# Substitutions in a minibinder against a GIY-YIG domain protein

A lone tryptophan sits in a loop flanked by lysines on our target, a GIY-YIG domain-containing protein from the Microgenomates group. We follow variants of an 84-residue minibinder, each made from the best design so far, called the template. All structures and binding changes come from a model's predictions, and none is measured.

Target sequence: MPFFIYILRTSSNTLYVGQTNNLEKRLKEHRKSSLKSAKYLRYFSSFALVYSEKYQTRKEAVTREIQLKSWTKAKKEALVNSKSTLSNQKAPRGK

Starting binder: QNFSEKELKIIFLAIKTALKNDDKKSLKKLKKIAKKFSEKERDIMYIFGHKNLKNDPDLYFGFSDFMDFAQEEAEEEAEAEAQQ

Modelled complex:
């Protein structure tokens, strides 16, 4: 069974990081604003899935989730933008 | 970084206890501290959360929500200052 990390963009343009073994079910729980939904997401009127990664083991997915949750918004935005319709920006030269 | 790993563990346990007891006053004070965490300090805190709360998913979600709100508030304040 695959494991996922995912990033949601909220209606207030914030980024939420989560981990699950069933992405579609988890997103349904979040959209219903049920007791199973993250309390943070219930604060916002809507959200959209903007990024996900798939892993074969729970340990790998948890490790990545910890990393992503610790990042600043700017680093999370950079990751999301590298996988969107926008190309990567040119890397700084030198150093 | 403001806090040693030992200090971060003490702060983590304080957050855990406050969440278990629904101690809103302590959580408000602890959020002020958590807003100042660096990226490395947040990484350590989430490691503590996964290790200590692995068998209590509701408490882990409460901890994660606490950390998410603290980080969001700190970043909103930083953005507002940058735009002045």
């Amino acid at each position: 069974m695959p494991f996922f990390i995912y990033i949601l963009r909220t209606s207030s343009n914030t980024l939420y990081v989560g981990q699950t073994n069933n992405l579609e079910k988890r997103l349904k729980e979040h959209r219903k604003s049920s007791l199973k939904s993250a309390k943070y997401l219930r604060y916002f009127s809507s959200f959209a899935l903007v990024y996900s990664e798939k892993y074969q083991t729970r340990k790998e997915a948890v490790t990545r989730e910890i990393q992503l949750k610790s990042w600043t918004k700017a680093k999370k935005e950079a990751l999301v933008n590298s996988k969107s319709t926008l190309s990567n920006q040119k890397a700084p030269r030198g150093k | 970084q403001n806090f040693s790993e030992k200090e971060l563990k003490i702060i983590f346990l304080a957050i855990k206890t406050a969440l278990k007891n629904d101690d809103k006053k302590s959580l408000k004070k602890l959020k002020k501290i958590a807003k100042k965490f660096s990226e490395k300090e947040r990484d350590i805190m989430y490691i503590f959360g996964h290790k200590n709360l692995k068998n209590d998913p509701d408490l882990y979600f409460g901890f994660s929500d606490f950390m998410d709100f603290a980080q969001e508030e700190a970043e909103e304040e930083a953005e507002a200052e940058a735009q002045q």

## Step 1: E39K

Does E39K make the binder hold more tightly or more loosely? More loosely, in the prediction. Binder E39, on helix 3, rests against target S70, W71 and K75 and forms a salt bridge with K75. Lysine probably turns that attraction into repulsion, though the variant cannot be placed reliably.

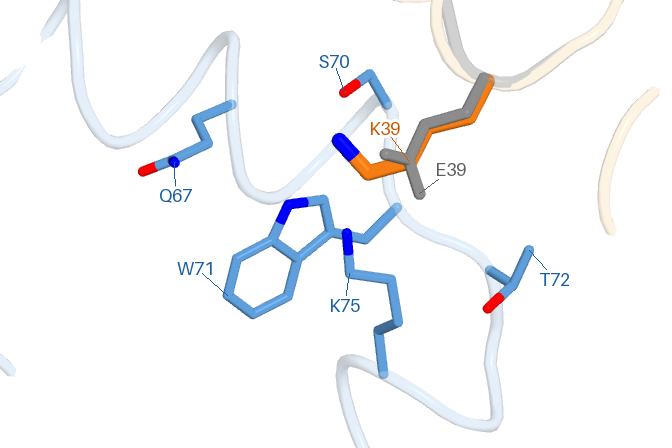
E39K overlaid on the template's pose near target W71 and K75, with the old side chain gray, the new one orange and target residues blue. The close-ups each come from a single predicted structure, whose polar contacts are dashed; some don't hold up in repeat predictions, and the text doesn't count them.

## Step 2: F69T

Would you estimate that F69T strengthens, weakens or preserves binding? It weakens it, by the computed estimate. Binder F69, on helix 4, lies against target Y40. The variant's pose is uncertain, but small, polar threonine is presumably a poor replacement for the ring.

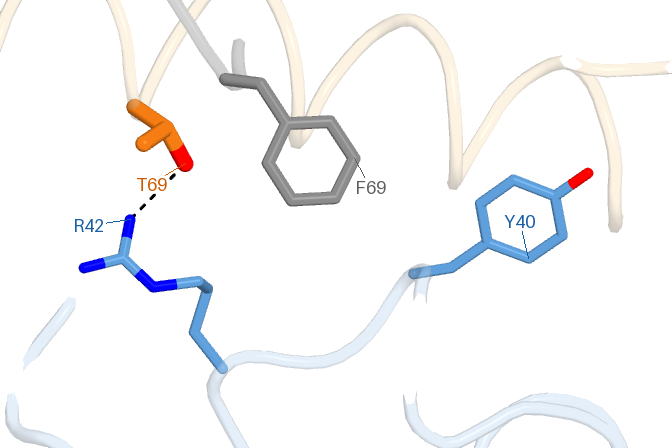
F69T beside target Y40 and R42.

## Step 3: E72F

What does E72F do to complex formation? It is predicted to favor it strongly, and this variant becomes the template. On helix 4, the glutamate touches target T14, while phenylalanine reaches both T14 and F44. Binder F69 also gains contact with target K39. A ring likely suits this partly aromatic surface better than a charge does.

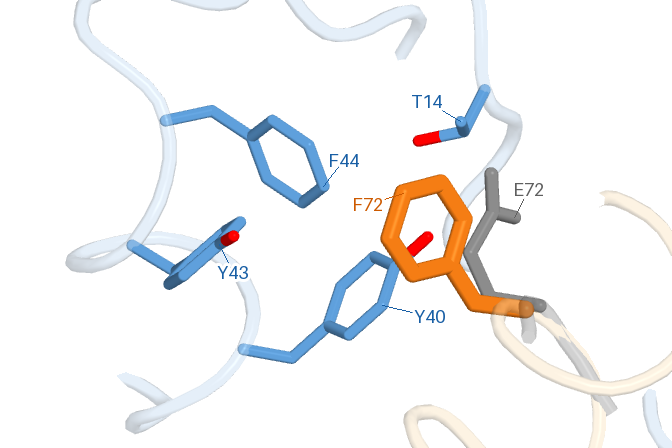
E72F among target T14, Y40, Y43 and F44.

## Step 4: D68P

Does D68P weaken or strengthen the binder's grip? It greatly weakens the modelled grip. Binder D68 contacts target Y40 and pairs with the charge of target K69. Proline removes the charge and probably distorts helix 4, and no dependable pose emerges.

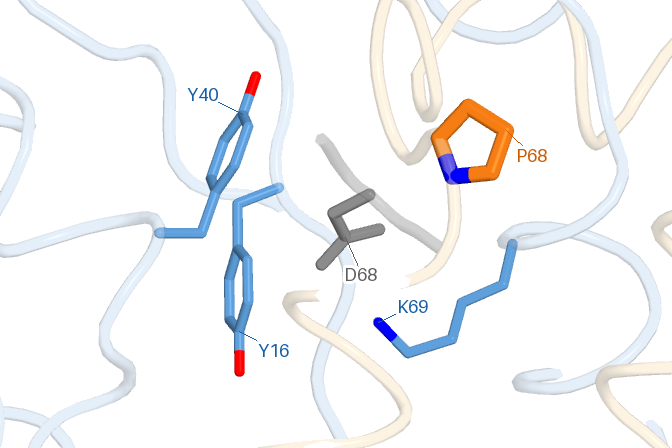
D68P overlaid on the template's pose near target Y16, Y40 and K69.

## Step 5: D65H

How does D65H affect binding strength? Predicted strength falls sharply. Binder D65, on helix 4, hydrogen-bonds to the backbone of target K39 and Y40. Histidine instead leans on target Y40 and F44, the binder shifts, and its D68 and F72 each lose packing. The ring may be too bulky for the aspartate's place.

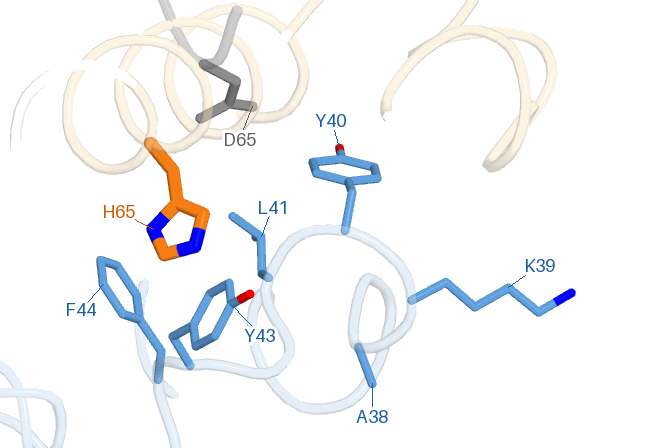
D65H with target K39, Y40 and F44.

## Step 6: Q71I

Is there any binding penalty from Q71I? Yes, a large one is predicted. Binder Q71, on helix 4, hydrogen-bonds to the backbone of target W71. Isoleucine's side chain cannot do this and only grazes target K69. A new bond from binder E39 to the target's T72 backbone apparently fails to compensate.

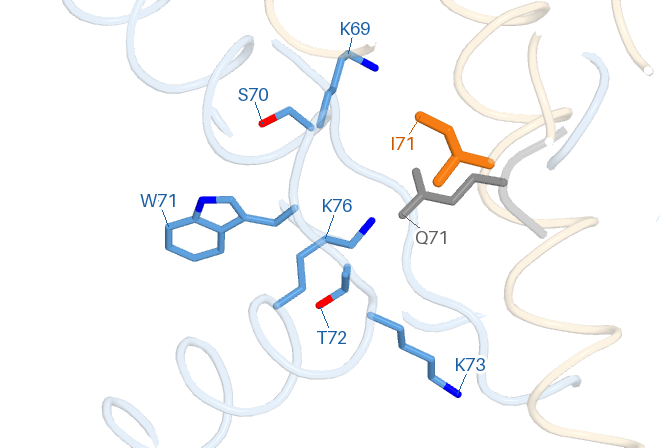
Q71I near target K69, W71 and T72.

## Step 7: D68H

Does the D68H variant bind more tightly or more loosely? More tightly, as modelled, so it becomes the template. Histidine gives up the salt bridge but nestles against target Y16, Y40 and K69 and hydrogen-bonds to the V17 backbone. Binder Y60 also gains bonds to target E65 and K69. Together these seem to outweigh the lost charge pair.

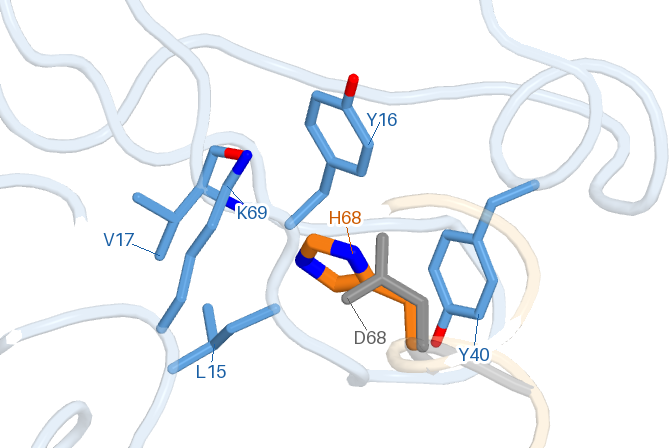
D68H among target Y16, V17, Y40 and K69.

## Step 8: R42F

What is your best estimate for R42F? It weakens predicted binding severely. Binder R42, on helix 3, lies against target S70 and hydrogen-bonds to its backbone. Phenylalanine has no side-chain donor, which may be why the variant finds no convincing placement.

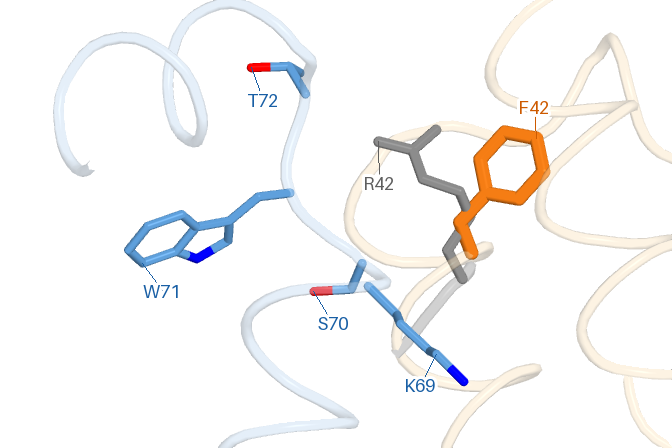
R42F overlaid on the template's pose near target S70 and W71.

## Step 9: H68V

How does complex formation respond to H68V? It is predicted to be strongly disfavored. Valine keeps only the contact with target Y40, losing Y16, K69 and the V17 backbone bond. This position appears to reward reach and a polar tip, and valine has neither.

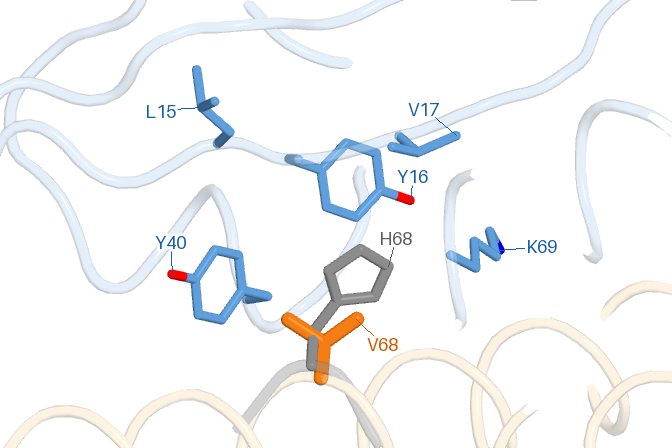
H68V with target Y16, V17, Y40 and K69.

## Step 10: Y60Q

Would Y60Q tighten or loosen the grip? It loosens the predicted grip. Binder Y60, on helix 4, hydrogen-bonds to target E65 and K69, whereas glutamine, perhaps too short, makes no lasting contact. Binder H50 also loses its bond to target E65.

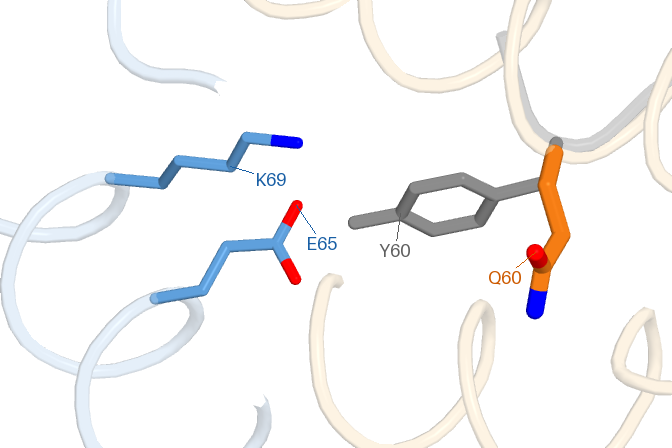
Y60Q beside target E65 and K69.

## Step 11: E39F

What is the impact of E39F on binding strength? Computed strength drops steeply, and the pose becomes uncertain. Phenylalanine cannot replace the salt bridge to target K75. Since lysine also fares poorly here, the negative charge itself probably matters.

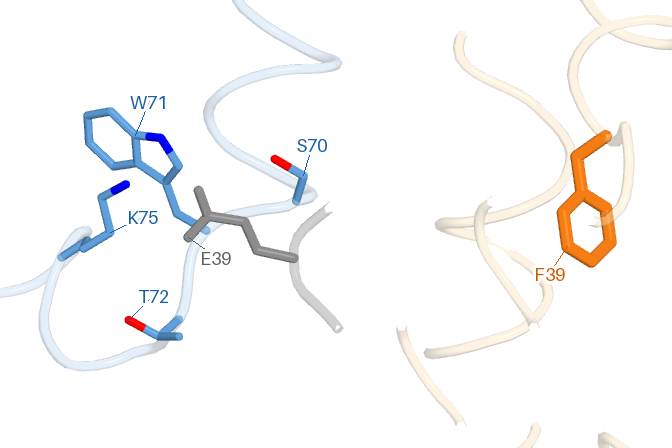
E39F overlaid on the template's pose near target S70, W71 and K75.

## Step 12: E75Q

Does E75Q carry a penalty? Yes, in the prediction. Binder E75, on helix 4, rests against target K73, which glutamine hardly reaches. The two side chains are similar in size, so lost charge attraction is the likely cause.

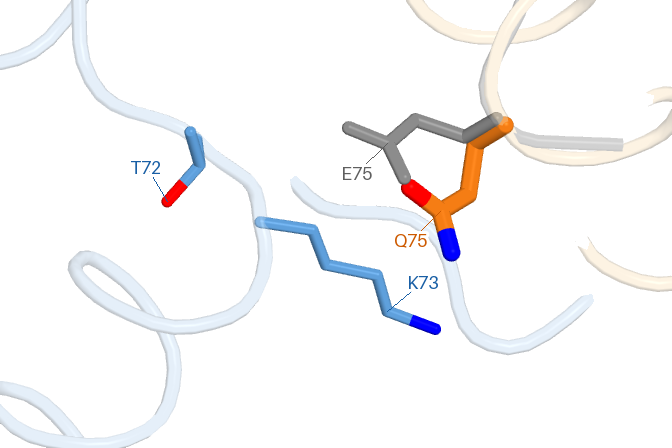
E75Q beside target T72 and K73.

## Step 13: D43E, F61E and H68Q

Do D43E, F61E and H68Q together give tighter or looser binding? Tighter, by prediction, and all three enter the template. On helix 4, binder F61 only brushes target R26, while E61 forms a salt bridge with it. Binder Q68 lets go of target Y40 but keeps Y16, K69 and the V17 backbone bond. Position 43, on helix 3, still just skims target I66 and S70.

Meanwhile, binder D65 trades its backbone bonds for bonds to the side chains of target Y16 and Y40. The new salt bridge plausibly helps, but no substitution can be credited alone.

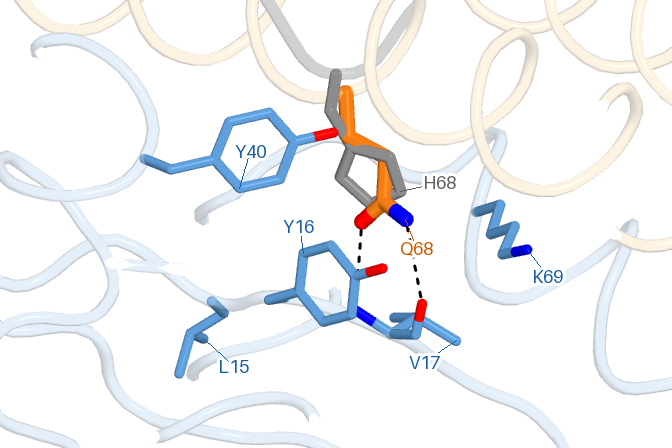
H68Q among target Y16, V17, Y40 and K69.

## Step 14: F69Q

Does F69Q strengthen, weaken or preserve binding? It weakens it, by the computed estimate. Binder F69 now sits among target Y16, K39, Y40, Y43 and F44, of which glutamine retains only Y40. As with threonine, a polar side chain seems ill suited to this aromatic cluster.

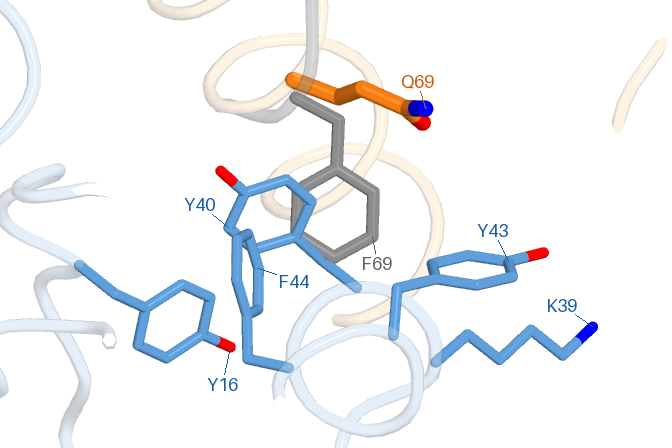
F69Q among target Y16, K39, Y40, Y43 and F44.

## Step 15: R42E, E61W and E76A

What do R42E, E61W and E76A mean for complex formation? It is predicted to be heavily disfavored, with no trustworthy pose. In the template, binder R42 bonds to the target's S70 backbone and binder E61 pairs with target R26. Binder E76, on helix 4, engages Y43 and R42 of the target. All three lose the groups behind these bonds, so the blame cannot be apportioned.

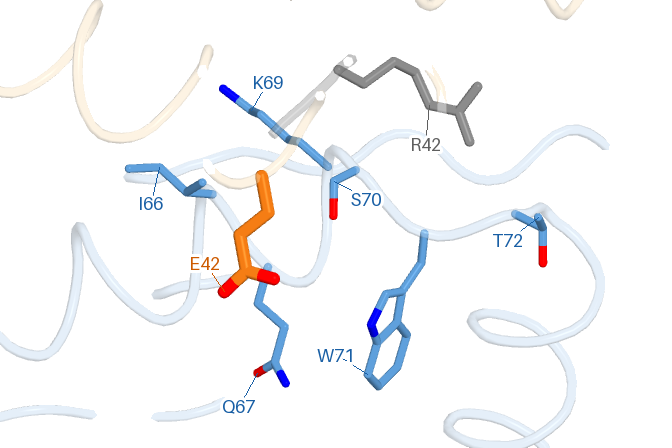
R42E overlaid on the template's pose near target K69, S70 and W71.

## Step 16: E43L, Q68W and E73W

Do E43L, Q68W and E73W weaken or strengthen the grip? They weaken the modelled grip greatly. Binder L43 gains packing against target I66 and S70. However, binder W68 leaves target Y16, K69 and V17 for T14, Y40 and the L15 backbone, and position 73, on helix 4, loses its salt bridge to target K39. The added bulk apparently cannot repay the displaced contacts, though the individual effects are unknown.

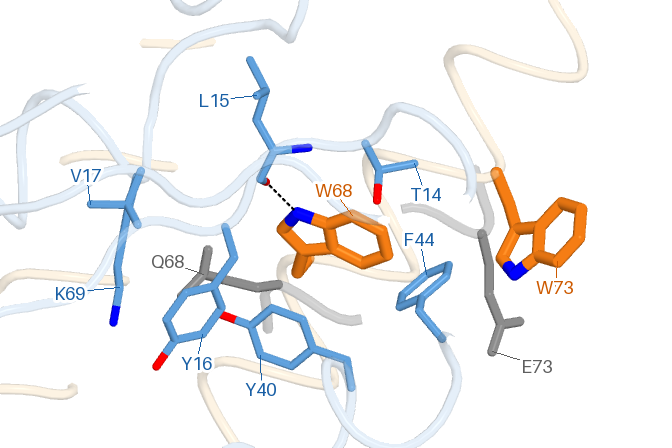
Q68W and E73W with target T14, L15, Y16 and Y40.

## Step 17: Q71V

What happens to binding strength with Q71V? It is predicted to decrease. Valine scarcely meets target W71 and loses the backbone bond, while binder E39 and I47 slip off target W71 and I66, respectively. Like isoleucine, it suggests that this position needs a hydrogen-bonding side chain.

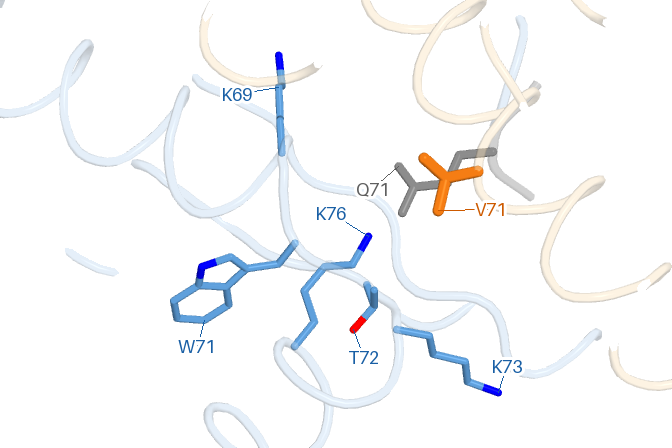
Q71V near target K69, W71 and T72.

## Step 18: F69H, F72L and E75R

Any penalty from F69H, F72L and E75R? Yes, a heavy one is expected. Binder H69 makes only glancing contact with the aromatic cluster. Binder F72 covers target T14, L15, Y16 and Y43, whereas leucine meets T14 and Y40. Binder R75 brings a positive charge close to target K73. Any of these could contribute.

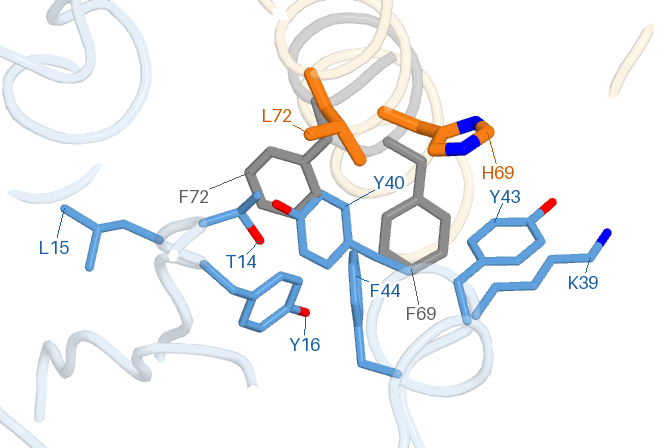
F72L and F69H among target T14, Y16, Y40 and Y43.

## Step 19: E73K

Does the E73K variant hold more tightly or more loosely? More loosely, as computed. Lysine exchanges the salt bridge to target K39 for a hydrogen bond to target Y43, and binder F69 loses contact with target Y16 and K39. An acid seems the better neighbor for that target lysine.

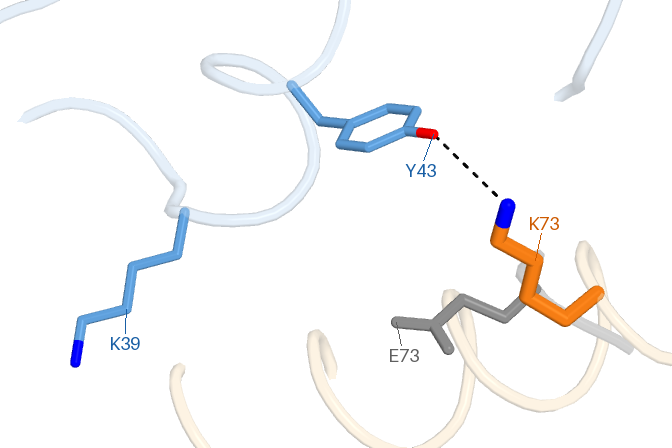
E73K beside target K39 and Y43.

## What this target wants from a binder

The best design is the template from step 13, predicted to bind far better than the start. It differs from the start by D43E, F61E, D68Q and E72F.

Final binder: QNFSEKELKIIFLAIKTALKNDDKKSLKKLKKIAKKFSEKEREIMYIFGHKNLKNDPDLYEGFSDFMQFAQFEAEEEAEAEAQQ

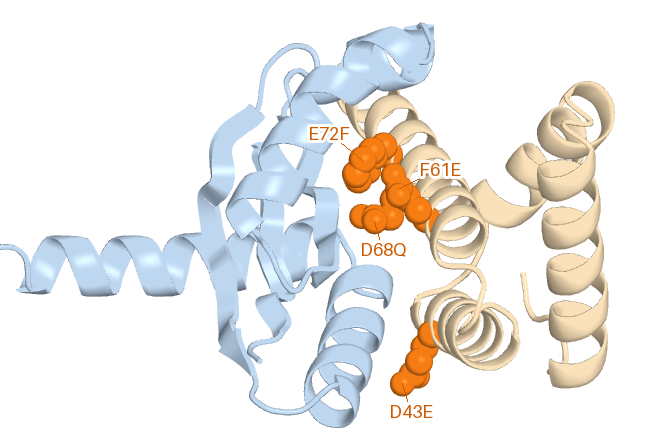
The final complex, with the target pale blue, the binder pale orange and side chains that differ from the start as orange spheres.

On binder helix 4, the predictions favor phenylalanines at 69 and 72, against the aromatic surface around target Y16 and Y43. They also favor polar side chains that reach the target's backbone: binder R42 to S70, Q71 to W71, and glutamine or histidine at 68 to V17. Binder D65 bonds to target Y16 and Y40, and binder Y60 to target E65. On helix 3, binder Y46, I47 and H50 cover target I66, although no step varies them.

Around this core, the predictions favor glutamates facing the target's positive charges: binder 39 at K75, 73 at K39 and 75 at K73. Glutamates at 61 and 76, opposite target R26 and R42, fit the pattern but are changed only in combinations.

The changes to avoid, by these predictions, are positive charges beside the target's lysines, hydrophobic replacements for the residues that bond to its backbone, polar residues at binder 69, histidine at 65 and proline at 68.